The target is a DUF995 domain-containing protein from Hydrogenophaga.

Target sequence: MRVSLALTSFLFCLCSASAQTTFPTEYPAEATAIAGTDLTARLAGKVFTVKSATNGNWRLEFDNRGYVFVDTDQGFRDNGPWLVEGEKWCTKLPKAGDNCSELYAVGNVLYYKRARNGEVVPMTLR

Starting minibinder: MEEYTEEDLLIIFLKGLIEYIDYLKKYDPELVKEAKKIYYEVSKRLFKVRGYPDSNDYEDENYL

Predicted complex (target, then binder):
């Protein structure tokens, strides 16, 4: 006789564990959108760490000159203008590519959606 | 009287250059590659002024 107990407990553990190396595509359910008129106050002059499930971590430094710097501990570095358009913050980075996203918050943690792949990433103040 | 630092001047130039690259993508796409070469050189100088080691020249859309 085989071990047929695989039948019961396995079903749902398998669904969550085995195939899911994917990334979040939805903001947390408890997150609240930051209004476009508040985006500058939340970003300008501040430095964040972004943690991606797929691409590691990077540093975003928003300065008060409408400029943003991105860098990683692997030596990637880019820079470019950032601005607010409606309810979104937008960046133009010649190496990293362009991005526009809303900004959401859960407490002190911010979230945005990557234009590249739709991944929702946490962004924490450094 | 305000005095511009080298960093300030580099940022002013790069903002204009990035807008120019957007213009070139639309009107003279064959020139985009040359304009990006200038961006890479000036961006390296900006990061150097900011105290970072030399950056690479490759594009990597994994970080934003």
């Amino acid at each position: 006789m085989r071990v047929s107990l695989a039948l019961t407990s396995f079903l749902f553990c398998l669904c969550s564990a085995s195939a899911q190396t994917t990334f979040p595509t939805e903001y947390p359910a408890e997150a609240t959108a930051i209004a476009g008129t508040d985006l500058t106050a939340r970003l300008a002059g501040k430095v964040f760490t972004v943690k991606s499930a797929t691409n590691g971590n990077w540093r975003l430094e928003f300065d008060n000159r409408g400029y943003v710097f991105v860098d990683t501990d692997q030596g990637f570095r880019d820079n470019g203008p950032w601005l607010v358009e409606g309810e979104k913050w937008c960046t133009k980075l010649p190496k990293a590519g362009d991005n526009c996203s809303e900004l959401y918050a859960v407490g002190n943690v911010l979230y945005y959606k990557r234009a590249r792949n739709g991944e929702v990433v946490p962004m924490t103040l450094r | 009287m305000e005095e511009y630092t080298e960093e300030d001047l580099l940022i002013i130039f790069l903002k204009g250059l990035i807008e120019y690259i957007d213009y070139l993508k639309k009107y003279d796409p064959e020139l985009v590659k040359e304009a990006k070469k200038i961006y890479y050189e000036v961006s390296k100088r900006l990061f150097k002024v900011r105290g970072y080691p030399d950056s690479n020249d490759y594009e990597d859309e994994n970080y934003l």

All structures and outcomes here come from computational prediction, and no affinity has been measured.

## Variant 1: position 46

Binder leucine 46, in helix 2, rests against target Phe69 and is changed to arginine. Predicted affinity decreases sharply. The model gives no reliable bound structure, so new contacts cannot be assigned. A long, charged side chain may be a poor substitute for a hydrophobic one against this ring.

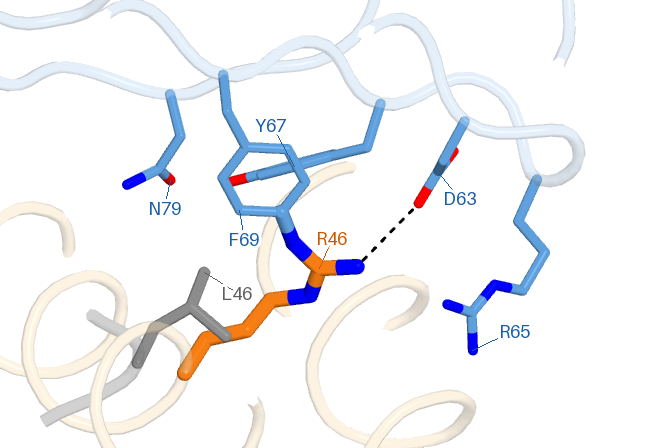
Leucine 46 to arginine near target Arg65, Tyr67 and Phe69, with the old side chain gray, the new one orange and target residues blue. Only one of the repeated predictions is pictured each time, with dashes for its possible hydrogen bonds; the discussion ignores those that don't recur across predictions.

## Variant 2: positions 52 and 58

Two replacements fall in the binder's C-terminal loop: tyrosine 52 to methionine and tyrosine 58 to valine. Tyr52 hydrogen-bonds to target Arg59 and lies against Arg77, while Tyr58 contacts target Phe76.

The variant is predicted to bind more tightly and becomes the reference. Met52 lies against target Asp71, Val58 only grazes Phe76, and binder Asn56 gains a backbone hydrogen bond with target Gly75. Slimmer side chains may let the loop settle better, but neither replacement can be credited alone.

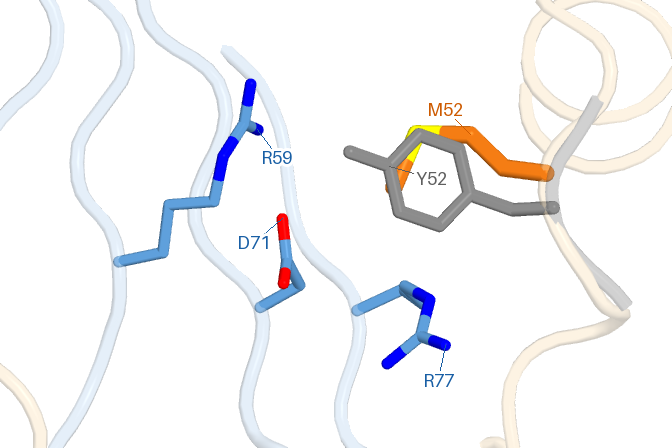
Tyrosine 52 to methionine, with target Arg59, Asp71 and Arg77.

## Variant 3: positions 56 and 61

The binder loop takes asparagine 56 to methionine and glutamate 61 to glutamine. Asn56 touches target Gly75 and shares a backbone hydrogen bond with it; binder Glu61 contacts target Phe76.

Predicted affinity is essentially unchanged, and the reference stays. Met56 still touches Gly75 without that bond, and Gln61 brushes target Lys95 and Ala96. A new backbone bond from binder Pro53 to target Arg77 may offset the losses.

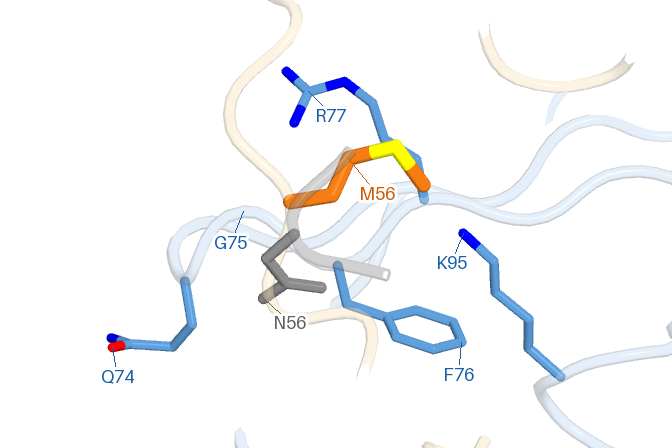
Asparagine 56 to methionine, with target Gln74, Gly75 and Phe76.

## Variant 4: position 55

Loop serine 55 of the binder is changed to glutamate. The serine lies against target Arg77 and hydrogen-bonds to its backbone and to target Lys95.

The change is computed to be neutral and is not kept. Glu55 still contacts Arg77 and forms a salt bridge with Lys95, which probably just compensates for the serine's hydrogen bonds.

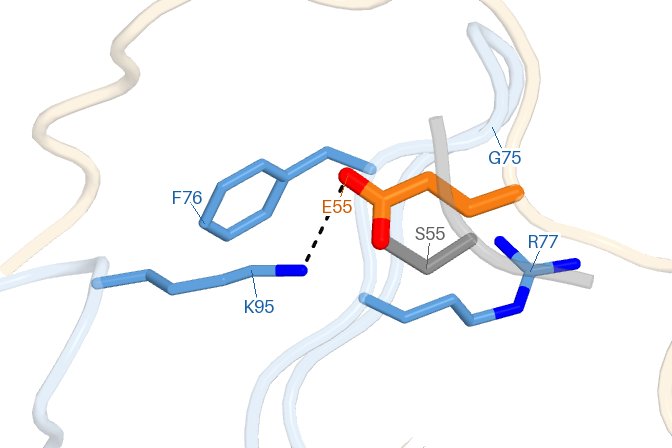
Serine 55 to glutamate, with target Arg77 and Lys95.

## Variant 5: positions 18 and 62

This variant combines isoleucine 18 to serine in binder helix 1 with asparagine 62 to glycine in the loop. Ile18 contacts target Pro81, Lys92 and Pro94. Asn62 hydrogen-bonds to target Arg116 and, through its backbone, to Arg114.

The pair is predicted to bind more weakly and is dropped. Ser18 reaches only Pro81, and Gly62 keeps only the Arg114 bond. Lost hydrophobic cover, the lost Arg116 bond or a floppier loop could each contribute.

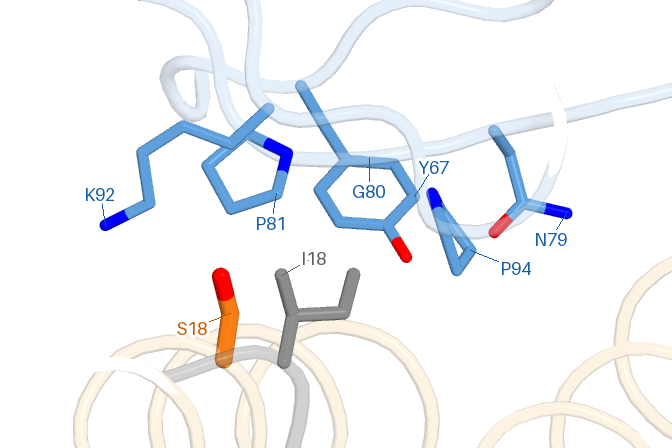
Isoleucine 18 to serine, with target Pro81, Lys92 and Pro94.

## Variant 6: position 15

In binder helix 1, lysine 15 is changed to arginine. The lysine lies against target Tyr67 and hydrogen-bonds to the backbone of target Arg65.

Predicted affinity increases, making this the reference. Arg15 preserves those contacts and also bonds to the backbone of target Gly66. Its broad guanidinium group probably bridges neighboring carbonyls better than lysine's amine can.

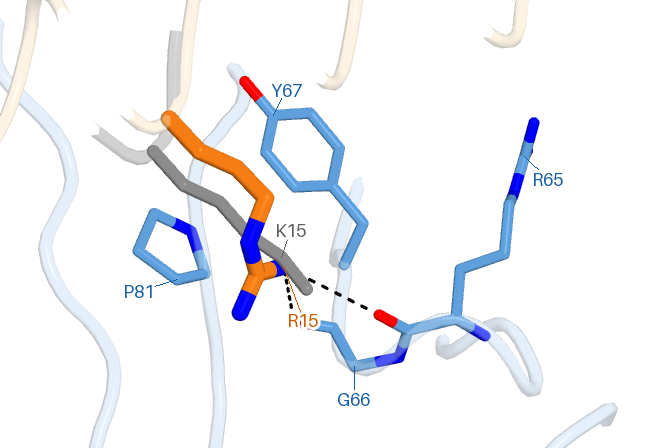
Lysine 15 to arginine, with target Arg65, Gly66 and Tyr67.

## Variant 7: positions 39 and 57

The binder replacements are tyrosine 39 to histidine in helix 2 and aspartate 57 to histidine in the loop. Tyr39 hydrogen-bonds to target Asp78 and Asn79 and contacts Pro94 and Lys95, while Asp57 only skims Lys95.

Predicted binding stays about level, so the reference holds. His39 retains Asn79 and Pro94 but loses Asp78 and Lys95, and His57 has no lasting target contact. The smaller polar ring seems to preserve enough of the tyrosine's role.

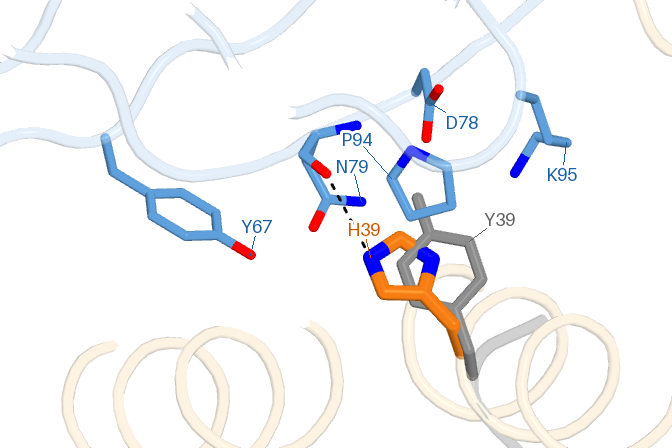
Tyrosine 39 to histidine, with target Asp78, Asn79, Pro94 and Lys95.

## Variant 8: position 14

Binder leucine 14, in helix 1, makes only glancing contact with target Tyr67 and Asn79. It is changed to histidine.

The replacement is computed to be strongly unfavorable and is discarded. His14 hydrogen-bonds to both residues, but binder Leu46 loses target Phe69 and binder Tyr39 loses its bond to the Asn79 backbone. A polar ring here may disturb how the helices sit on the target, outweighing the new bonds.

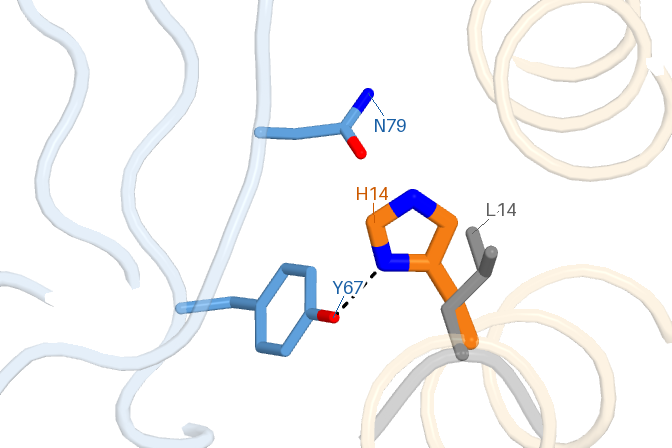
Leucine 14 to histidine, with target Tyr67 and Asn79.

## Variant 9: position 40

Tyrosine 40 to phenylalanine removes a hydroxyl from a ring in binder helix 2 that rests on target Lys95.

Predicted affinity decreases, and the tyrosine stays. Phe40 still rests on Lys95, so the contacts do not explain the drop.

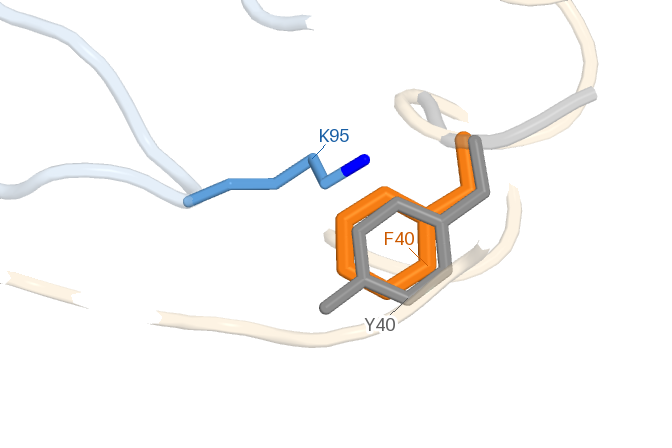
Tyrosine 40 to phenylalanine, with target Lys95.

## Variant 10: position 60

Aspartate 60 in the binder loop is changed to alanine. It contacts target Phe76 and shares a backbone hydrogen bond with target Lys95.

The variant is predicted to bind about as tightly as the reference and is not adopted. Ala60 loses Phe76 but keeps the backbone bond, suggesting that the carboxylate is dispensable.

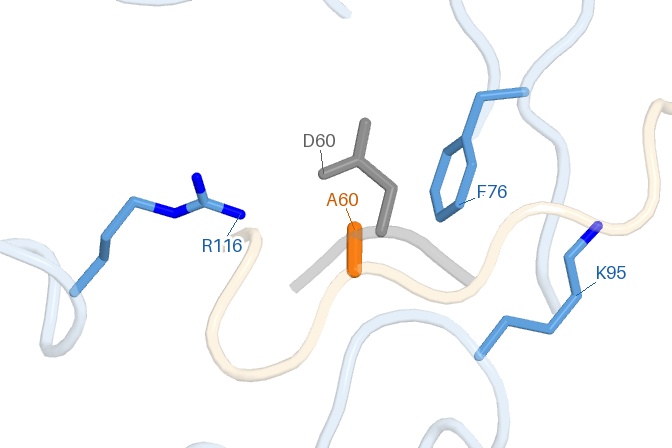
Aspartate 60 to alanine, with target Phe76, Lys95 and Arg116.

## Variant 11: position 50

In binder helix 2, arginine 50 is changed to glutamate. The arginine contacts target Phe69 and forms a salt bridge with target Glu61, while sitting near the like charges of target Arg59 and Arg65.

The charge reversal is computed to be unfavorable and is set aside. Glu50 makes only a backbone bond to target Arg77, and binder Asp8 loses its salt bridge with Arg65. The Glu61 pairing and Phe69 packing probably outweigh any repulsion the arginine feels.

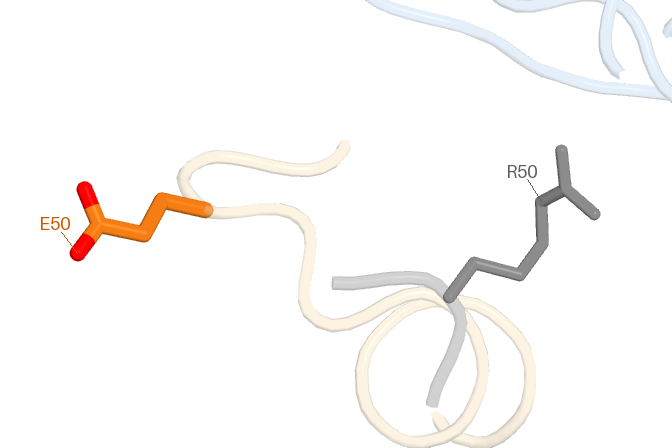
Arginine 50 to glutamate, with the old binder laid onto the new pose and no target residue near enough to draw.

## Variant 12: positions 57 and 64

The binder loop receives aspartate 57 to lysine and leucine 64 to phenylalanine. Asp57 brushes target Lys95, and the terminal Leu64 nestles against target Leu60 and Leu93.

Weaker binding is predicted, so neither is retained. Phe64 additionally reaches target Val70, Trp89, Asn99 and Tyr112, while Lys57 grazes target Gln74, Gly75 and Phe76. However, binder Asp60 loses its hold on Phe76 and Lys95, and binder Asn62 loses its bond to target Arg116. Either the larger ring or the added positive charge may displace the loop.

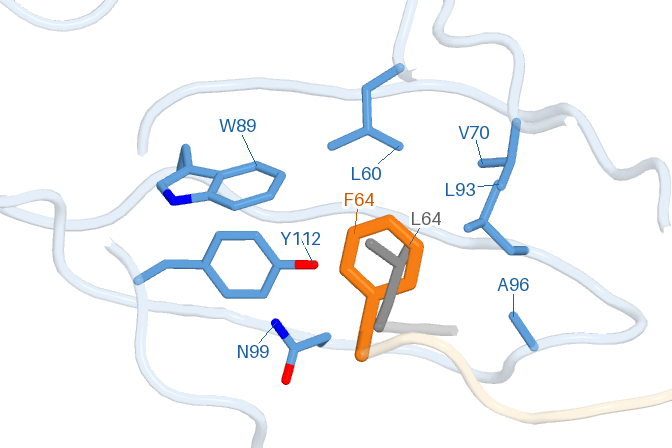
Leucine 64 to phenylalanine, with target Leu60, Val70, Trp89, Leu93 and Tyr112.

## Variant 13: position 15

Binder arginine 15, which bonds to the backbone of target Arg65 and Gly66 and lies on Tyr67, is changed to glutamate.

Predicted affinity decreases, and the arginine remains. Glu15 keeps only the Tyr67 contact. A carboxylate cannot donate hydrogen bonds to backbone carbonyls, as lysine and arginine can, which likely explains the loss.

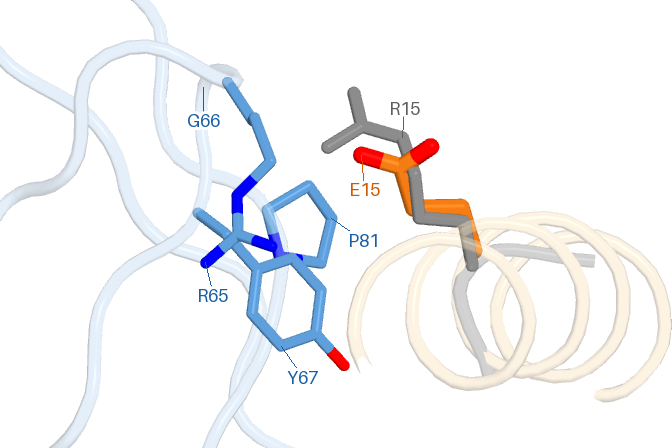
Arginine 15 to glutamate, with target Arg65, Gly66 and Tyr67.

## Variant 14: position 47

In binder helix 2, phenylalanine 47 is changed to tryptophan. The phenylalanine lies across target strand residues Phe69, Arg77, Asp78 and Asn79.

This variant is predicted to bind more tightly and takes over as the reference. Trp47 gives up Asn79 but extends to target Val70 and Asp71. The larger indole probably covers the sheet surface more fully.

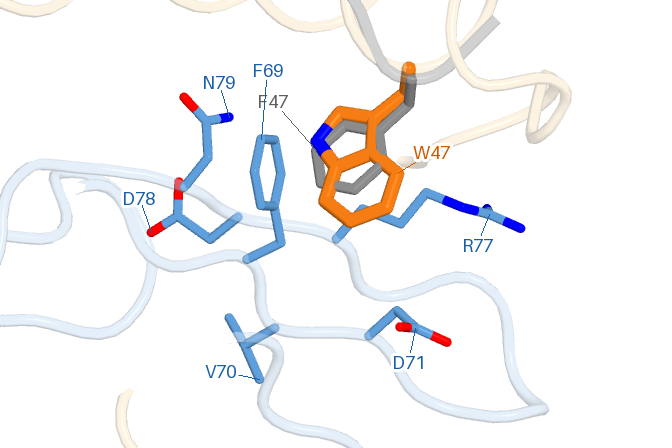
Phenylalanine 47 to tryptophan, with target Phe69, Val70, Asp71 and Arg77.

## Variant 15: position 54

Aspartate 54 in the binder loop, in only slight contact with target Gly75 and Arg77, is changed to proline.

Predicted affinity hardly moves, and the reference stands. Pro54 is just as peripheral. Binder Met52 loses its backbone bond to Arg77 while binder Ser55 gains a bond to that residue, so the loop appears to trade comparable contacts.

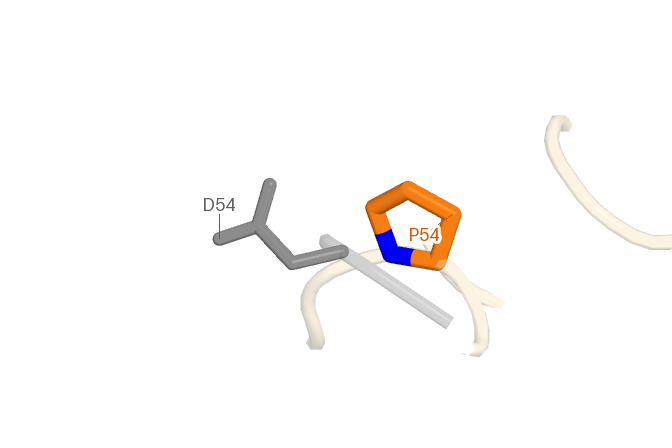
Aspartate 54 to proline, with no target residue close enough to show.

## Variant 16: positions 59 and 63

The binder loop takes glutamate 59 to glutamine and tyrosine 63 to leucine. Glu59 contacts target Lys95, and Tyr63 lies against target Trp58, Thr72 and Phe76.

The pair is computed to be neutral and is not carried forward. Gln59 keeps Lys95. Leu63 loses Thr72 but retains both aromatic partners and adds backbone bonds to target Ala96 and Arg114, which may balance the bonds that binder Asn62 loses.

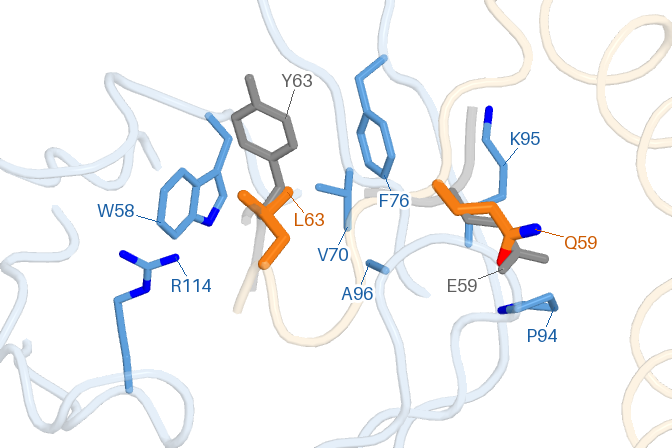
Tyrosine 63 to leucine and glutamate 59 to glutamine, with target Trp58, Phe76, Lys95 and Ala96.

## The resulting design

Variant 14 is the best overall, carrying lysine 15 to arginine, phenylalanine 47 to tryptophan, tyrosine 52 to methionine and tyrosine 58 to valine. It is predicted to bind much more tightly than the starting design, with a confidently modelled interface.

Final minibinder: MEEYTEEDLLIIFLRGLIEYIDYLKKYDPELVKEAKKIYYEVSKRLWKVRGMPDSNDVEDENYL

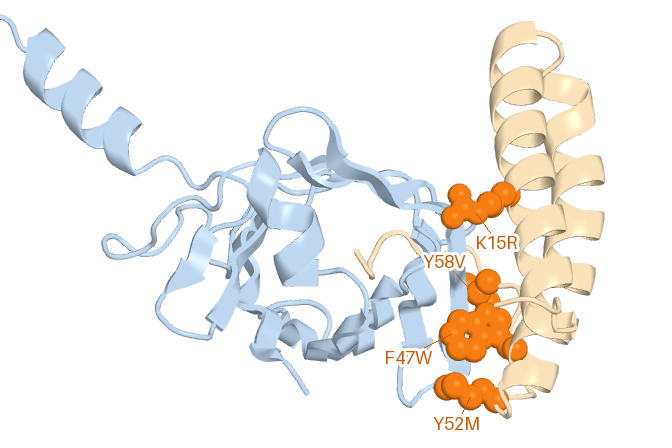
The final complex, with the target pale blue, the binder pale orange and side chains that differ from the start as orange spheres.

## What the predictions favor

In binder helix 1, the predictions favor arginine at 15 to bond with the target backbone at Arg65 and Gly66, and leucine at 14. Binder Ile18 covers target Pro81 and Pro94, while binder Glu7, Asp8 and Asp22 form salt bridges with target Arg65 or Lys92, though none of these is tested alone.

In helix 2, they favor leucine at 46 and a large aromatic at 47 over target Phe69, arginine at 50 facing target Glu61, and tyrosine at 40 against target Lys95. A polar ring at 39 maintains bonds to target Asn79.

The binder loop is more tolerant, with replacements at 54, 55 and 60 computed to be neutral. Methionine at 52 and valine at 58 are favored together, and hydrophobic side chains at 63 and 64 meet target Trp58, Phe76, Leu60 and Leu93.

The predictions most strongly disfavor histidine at binder position 14 and arginine at 46. They also argue against acids at 15 or 50, phenylalanine at 40, serine 18 combined with glycine 62, and lysine 57 combined with phenylalanine 64. Added contacts at one position appear to help only when the surrounding interface stays in place.